# Reading the interface between a minibinder and a fimbrial chaperone

The target, a fimbrial chaperone protein from Enterobacterales: MHITQRGLTGALFLCLSTLCNFIVRADSGIHLNQTRVIYSGANSIQNVTIGNQGGQLYLLQSSVQLSLDNSNPAPFMVTPPLARLAANSSNVLRILRQGDTPLPEDRESLFYLSVLAIPSLPGDVSIAEQSRLSMGLRFLLKLFYRPQGLSVTPEQTYCQLQLSQNGHRVRITNPGPYFLTFSQLTLGYQVVDLERYPSMIPPMSYQDYPITQAISQAYWQLITDYGGASARCQSSLLTRREAP

The starting minibinder, 75 residues long: DGEVVIELPFNLESKGKKRRYVFRLFIKPVSGKMKYRYEVYDANGELVKKRDKYKKVKSFEEILEDVFKVLKEFL

Predicted complex (target, then binder):
Amino acid sequence: MHITQRGLTGALFLCLSTLCNFIVRADSGIHLNQTRVIYSGANSIQNVTIGNQGGQLYLLQSSVQLSLDNSNPAPFMVTPPLARLAANSSNVLRILRQGDTPLPEDRESLFYLSVLAIPSLPGDVSIAEQSRLSMGLRFLLKLFYRPQGLSVTPEQTYCQLQLSQNGHRVRITNPGPYFLTFSQLTLGYQVVDLERYPSMIPPMSYQDYPITQAISQAYWQLITDYGGASARCQSSLLTRREAP
Amino acid sequence: DGEVVIELPFNLESKGKKRRYVFRLFIKPVSGKMKYRYEVYDANGELVKKRDKYKKVKSFEEILEDVFKVLKEFL
């Protein structure tokens, strides 16, 4: 496609092809060097760097929202909330705790960092004889508020999941203070389809998974703070059928 | 769901009417590549289309090609 769709399409293709270093190998357009943000309660500021290796100027609008589907403000501020991101430049977004809303001190809380990038040059695209199209780009990253003074590290919690089975169900309980997200989960011989079933278990909470027959073992890996997979964990299960 | 969430807000003007859609992309890394699924929302925030099954792609450009094909169904 020989397009001079005048900044919008070309800029958006470049932007989108380099959205995240772990996703895209080419260094062009807008990118973030991380897929999640850990905000330590020991720190007053958490930085996130956004780069623009393309030729398009963007306007950035940044904030922290309560959840993926709830854009109401979380008790965090991003500075600058509105900024220019010039061609071949980078910008540091600074996240600060704001307001007096108490957060749990015994467990992580989950929020979302929103970074909306809007191309600043005219970029309307005619996609049909009577139609025009414009497109924006918004990154939404998990932001974990991690209180100071937790007695265990995330790594120490990875293999501490508690599994119990009852009927055609396995309950996996996360007793620790961190959100834990599976990169892989196998119950007995069945690999769980994490595209269909939830992959994240909140702190001090549980998630149920269906099984077709009783199982005696489970295996899993979790997503680390840096986005990789943890070492493999395993558990043996004793069922009520086997116990009485 | 997904390791990275990317929203693509679109403003579409056709026959004097303005419509807004948001594609929400759920993206995961896969061995040097990526996979994604999507949801499409209208201006009222109502889900109007989705594909729950992840599709492996070589690049984000392939995702955009799919997105534009889907968007044309709303013309």

The binder's first strand pairs, backbone to backbone, with the target stretch from Arg132 to Leu140. Its helix rests against target Leu133, while its second and third strands reach target Asp69 and Glu195, respectively. Every structure and every effect on binding described here comes from computation, not experiment.

Each mutant is built on the running best, initially the starting design, and compared with it. Residues belong to the binder unless marked as the target's.

## The paired strand and its neighbors

What happens with p.Glu7Lys/p.Lys72Glu, which reverses a charge in the first strand and another in the helix?

Prediction: The mutant is strongly disfavored by the calculation, and no reliable pose emerges. Glu7 originally forms a salt bridge with target Arg138 and lies against target Leu140, whereas Lys72 has no steady partner. A lysine facing that arginine plausibly turns attraction into repulsion.

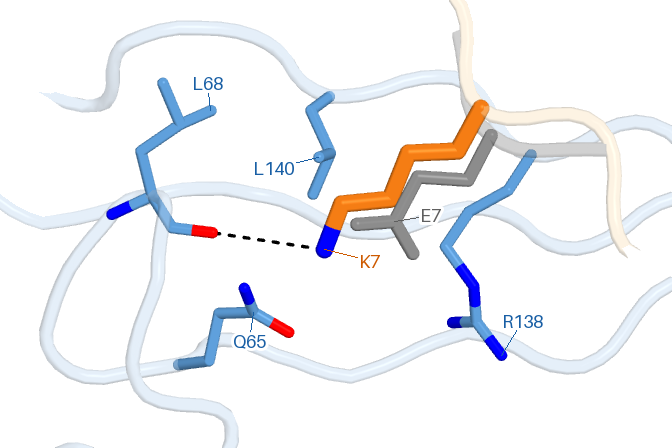
The p.Glu7Lys site near target Leu68, Arg138 and Leu140, with the old side chain gray, the new one orange and the target's residues blue. The close-ups each come from a single predicted structure, whose polar contacts are dashed; the description keeps to bonds found in a majority of the models.

What if the strand reversal comes with a shorter acid in the opening loop, as p.Glu3Asp/p.Glu7Lys?

Prediction: Again the calculation strongly disfavors the pair. Glu3's contacts with target Thr35, Arg36 and Ile223 are at stake, but the new pose is too uncertain to follow them. The shared Lys7 is the likelier cause.

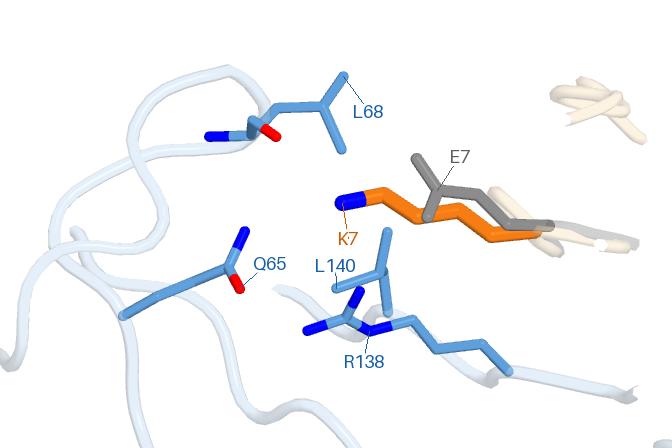
The p.Glu7Lys substitution, laid onto the earlier design's pose, near target Arg138 and Leu140.

How does p.Pro9Glu/p.Arg24Lys, spanning the first and second strands, fare?

Prediction: It is disfavored. Glu9 keeps proline's backbone hydrogen bond to target Gly136 but loses the packing there. Lys24 keeps the salt bridge to target Asp69 but gives up arginine's packing and hydrogen bond with target Leu68. The pose shifts, and either loss could contribute.

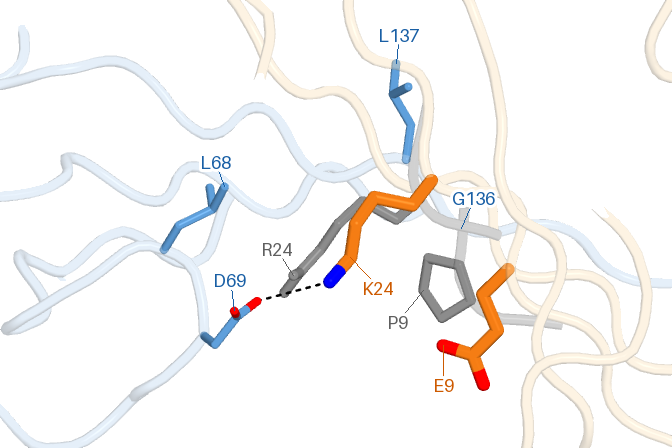
The p.Pro9Glu/p.Arg24Lys sites with target Leu68, Asp69, Gly136 and Leu137.

What comes of p.Glu7Met/p.Ile27Glu, which takes an acid from the first strand and adds one to the second?

Prediction: The calculation strongly disfavors it, leaving no trustworthy pose. Methionine cannot replace the salt bridge to target Arg138. Ile27 has no steady target contact, so any harm from a charge there may act through the binder's own fold.

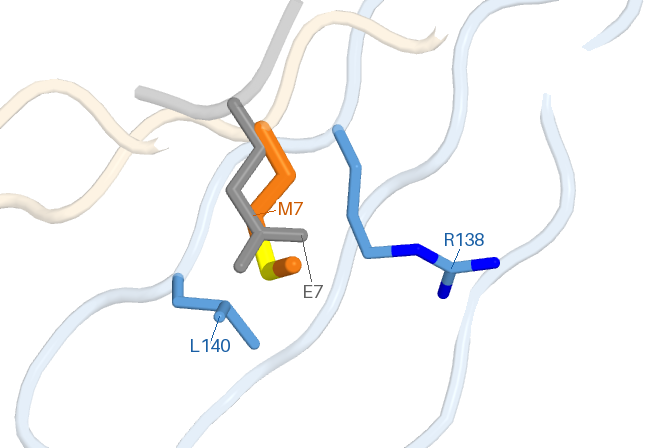
The p.Glu7Met substitution beside target Arg138 and Leu140.

And if both substitutions fall in the first strand, as in p.Pro9Glu/p.Asn11Phe?

Prediction: This pair is disfavored. Backbone hydrogen bonds to target Gly136 and Ser134 survive, but proline's packing goes and Phe11 adds no contact. In the shifted pose, Glu3 also loses its hydrogen bond, its salt bridge and its contact with target Ile223.

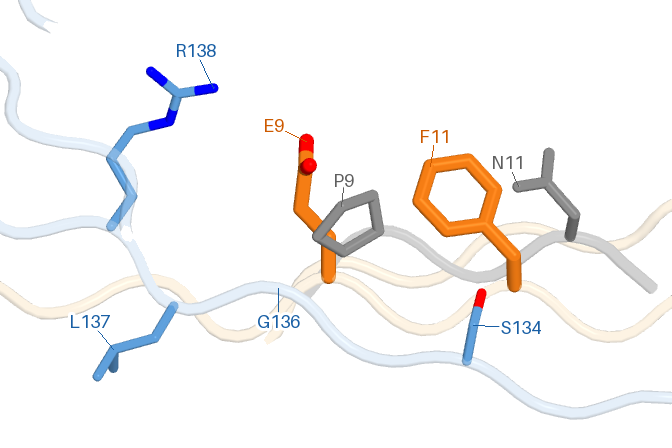
The p.Pro9Glu/p.Asn11Phe sites along target Ser134, Gly136, Leu137 and Arg138.

Where does p.Leu12Tyr/p.Phe26Asp, in the first and second strands, leave the design?

Prediction: It comes out about level, and the running best stays. Leu12 touches target Ile127, whereas Tyr12 lies against target Ser131 and Leu133. Asp26 gives up only a glancing contact with target Leu68. Gains and losses in the shifted pose appear to cancel.

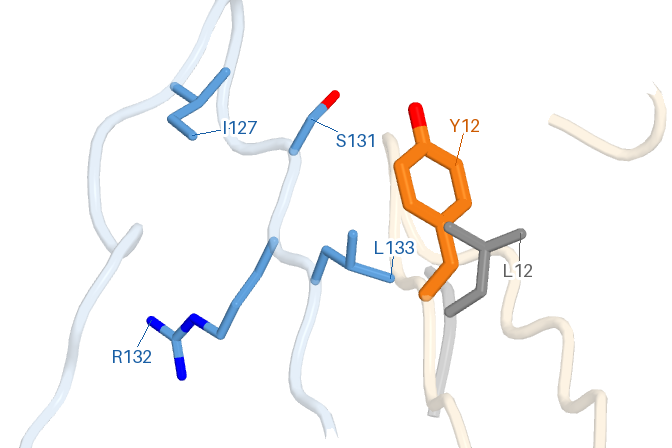
The p.Leu12Tyr substitution among target Ile127, Ser131, Arg132 and Leu133.

What about p.Glu7Met/p.Asn11Gln, which puts two uncharged side chains into the first strand?

Prediction: The mutant is strongly disfavored and cannot be placed with confidence. Asn11 originally bonds to target Ser134 through its backbone, which glutamine could also do. Every mutant lacking Glu7 fares alike, suggesting that its salt bridge to target Arg138 matters and that merely avoiding repulsion is insufficient.

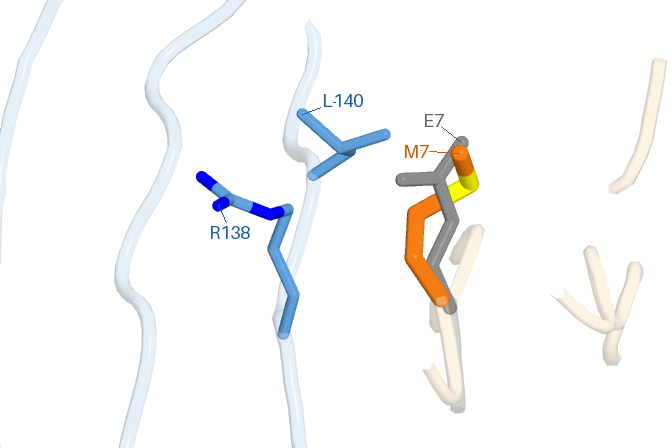
Target Arg138 and Leu140 around p.Glu7Met.

How does the calculation treat p.Val5Trp/p.Arg24Lys, with a large ring early in the first strand?

Prediction: It disfavors the combination. Trp5 keeps valine's contacts with target Leu68 and Leu140 and adds target Tyr112 and Lys142. However, the pose shifts and Lys24 holds neither of arginine's partners, target Leu68 and Asp69. Extra packing in one place need not repay losses in another.

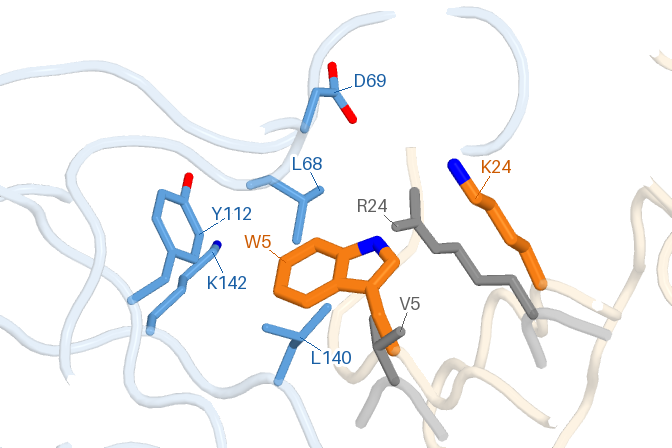
The p.Val5Trp/p.Arg24Lys sites with target Leu68, Asp69, Tyr112, Leu140 and Lys142.

## The helix and the flanks of the strand

What follows from p.Phe60Val/p.Leu64Phe, which moves an aromatic ring along the helix?

Prediction: The move is disfavored. Position 60 has no steady target contact either way, and Phe64, like leucine, only grazes target Leu12 and Met135, now brushing target Ala11 too. Lys15 loses its backbone hydrogen bond to target Gln130, but the local contacts explain little.

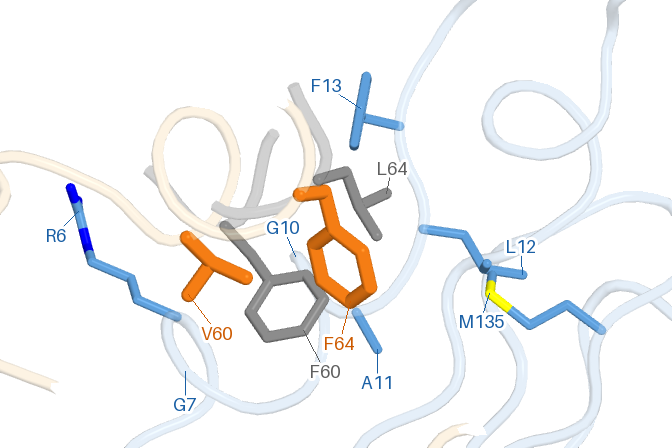
The p.Phe60Val/p.Leu64Phe sites near target Ala11, Leu12, Phe13 and Met135.

What is the effect of p.Glu13Lys/p.Lys35Gln, which alters charges in the first and third strands?

Prediction: The calculation is essentially indifferent, and neither substitution is kept. Position 13 bonds to target Arg132 through its backbone with either charge. Gln35 loses the salt bridge to target Glu195, which therefore seems dispensable in this setting.

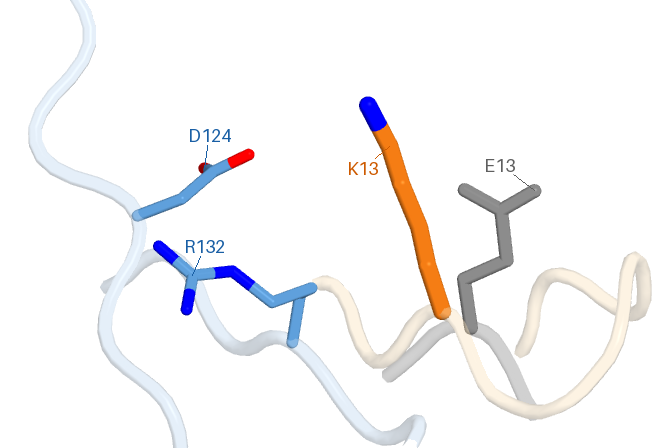
The p.Glu13Lys substitution with target Asp124 and Arg132.

How does p.Val5Ala/p.Asp52Glu do, trimming a strand side chain and lengthening a loop acid?

Prediction: It is disfavored, and its pose is uncertain. Val5 originally sits against target Leu68 and Leu140, while Asp52 has no steady partner. Alanine probably covers those leucines less well.

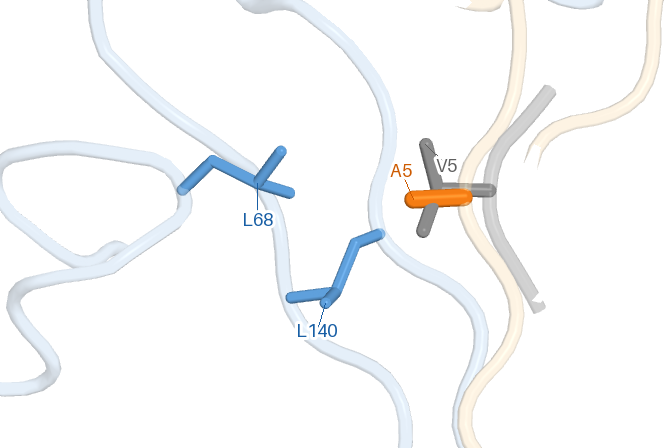
The p.Val5Ala substitution beside target Leu68 and Leu140.

What if that alanine accompanies a third-strand change, in p.Val5Ala/p.Lys35Arg?

Prediction: This too is disfavored by the calculation. Ala5 retains target Leu140 but loses target Leu68, which Phe26 touches in the shifted pose. Arg35 keeps the salt bridge to target Glu195 and adds packing. Taken with the tryptophan mutant, this hints that position 5 suits a medium-sized hydrophobic residue.

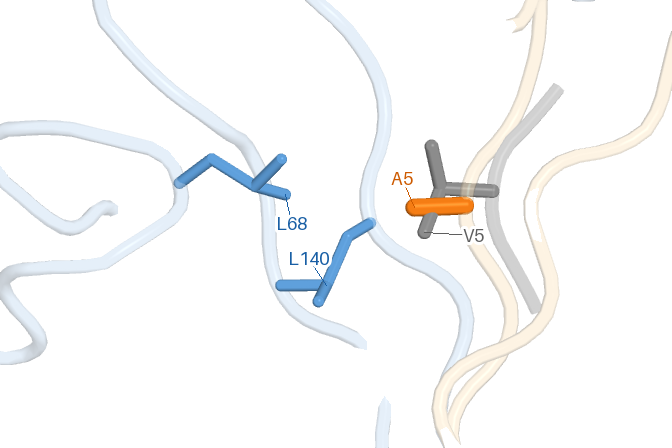
Target Leu68 and Leu140 around p.Val5Ala.

What happens when p.Phe10Val/p.Phe68Lys replaces rings in the first strand and the helix?

Prediction: The pair is favored by the calculation and becomes the running best. Val10 keeps the contacts with target Leu133 and Met135, while position 68 switches from target Leu133 to target Ile127, which lysine's hydrocarbon stem can suit. As the pose shifts, Ile6 gains target Leu137, although Ser14 and Lys15 lose hydrogen bonds and Glu3 leaves target Ile223. Less bulk may let the strand seat better, but neither substitution can be credited alone.

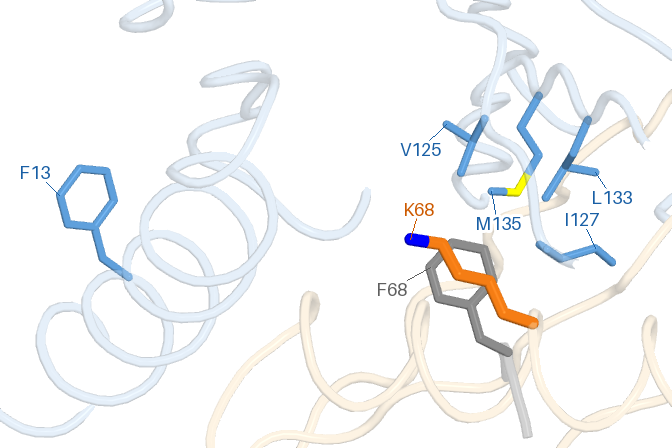
The p.Phe68Lys substitution near target Val125, Ile127, Leu133 and Met135.

## The loops and the rim of the site

With Val10 and Lys68 carried forward, what does p.Arg24His/p.Tyr54Phe do in the second strand and a loop?

Prediction: It is strongly disfavored, with no dependable pose. Arg24 had bonded to the backbone of target Leu68 and paired with target Asp69, roles that a shorter, mostly neutral histidine probably cannot fill. Tyr54 had rested on target Glu195, so losing its hydroxyl may also matter.

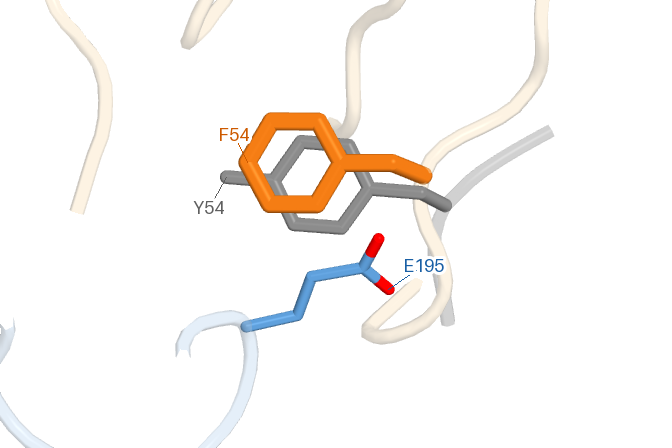
The p.Tyr54Phe substitution beside target Glu195.

How about p.Lys35Gln/p.Leu75His, in the third strand and at the C terminus?

Prediction: The calculation disfavors this mutant. Gln35 loses the salt bridge to target Glu195, and His75 only brushes target Ser131 where leucine lay against target Ile127. Since Gln35 appears earlier in a neutral pair, the lost hydrophobic contact is the likelier cause.

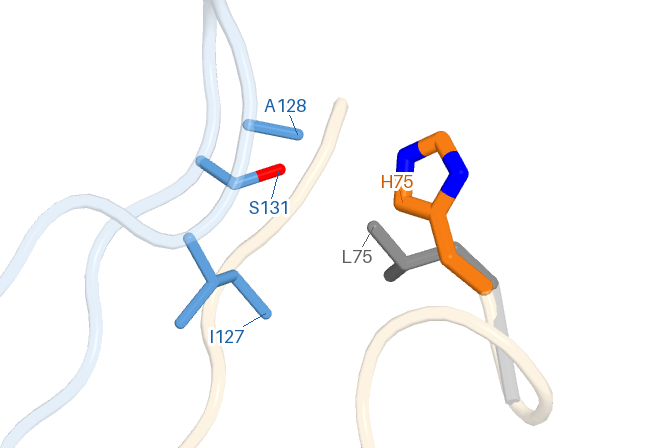
The p.Leu75His substitution near target Ile127, Ala128 and Ser131.

What do the two loop substitutions p.Glu3Asp/p.Gly32Trp bring?

Prediction: They are favored, and both join the running best. Glu3 has no steady target contact by this stage, nor do Gly32 or the two replacements. Asp1 and Gly2 gain backbone hydrogen bonds to target Lys142 and Ser199, respectively. The effect may be indirect, and the contacts do not show which substitution is responsible.

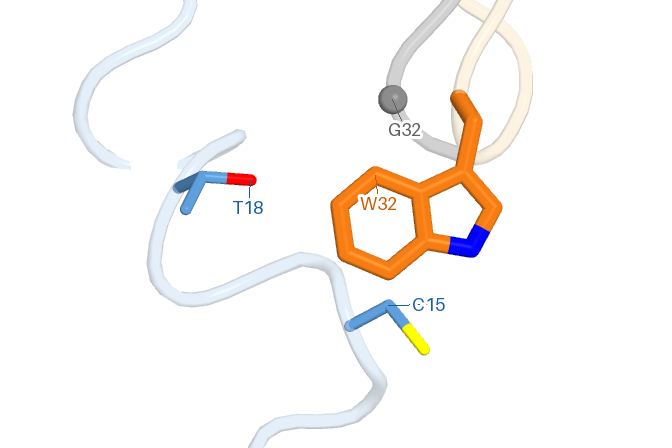
The p.Gly32Trp substitution with target Cys15 and Thr18.

On that background, what results from p.Pro9Glu/p.Lys72Glu, adding acids to the first strand and the helix?

Prediction: The calculation strongly disfavors it, so it is not kept. Glu9 gains a salt bridge to target Arg138 but loses proline's packing against target Gly136. Glu72 scarcely reaches target Ile127, where Lys72 had settled, and Leu8 loses target Met135 as the pose shifts. The new charge pair apparently cannot offset the lost packing.

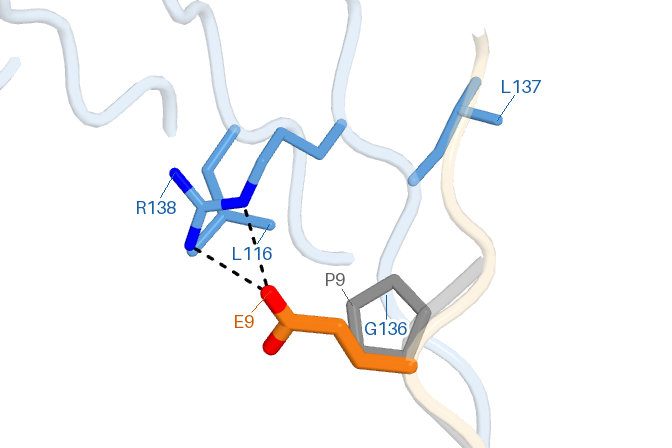
The p.Pro9Glu substitution near target Leu116, Gly136, Leu137 and Arg138.

## The whole interface

The overall best carries p.Glu3Asp/p.Phe10Val/p.Gly32Trp/p.Phe68Lys and is strongly favored over the start by the calculation.

Its sequence: DGDVVIELPVNLESKGKKRRYVFRLFIKPVSWKMKYRYEVYDANGELVKKRDKYKKVKSFEEILEDVKKVLKEFL

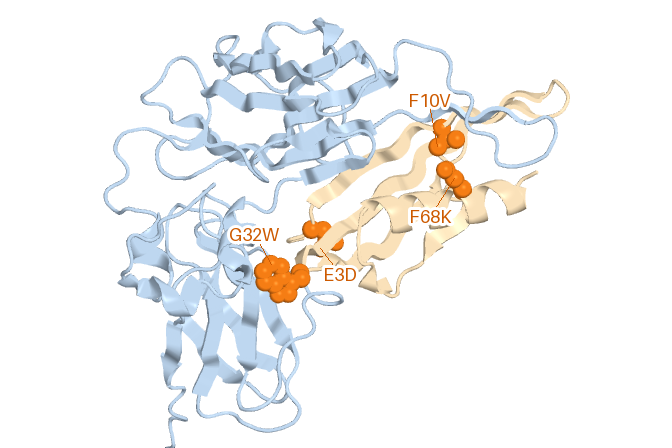
The final complex, with the target pale blue, the binder pale orange and the side chains that differ from the start as orange spheres.

The predictions favor a binder whose positions 5, 7, 9, 11 and 13 pair with the target backbone from Leu140 to Arg132. Along that strand, they prefer valine at 5 against target Leu68 and Leu140, glutamate at 7 facing target Arg138, and proline at 9 against target Gly136. Aliphatic residues at 6, 8 and 10 cover target Met135 and Leu137. Beside the strand, they favor arginine at 24 for target Asp69, and leucines or lysine stems at 68, 72 and 75 around target Ile127.

The changes to avoid are removing the acid at 7, putting glutamate at 9, shortening Arg24, making position 5 much larger or smaller, and making position 75 polar. Positions 12, 13 and 35 appear more forgiving. Because the substitutions come in pairs, each single-position preference is an inference, and Val10 with Lys68, like Asp3 with Trp32, is supported only as a combination.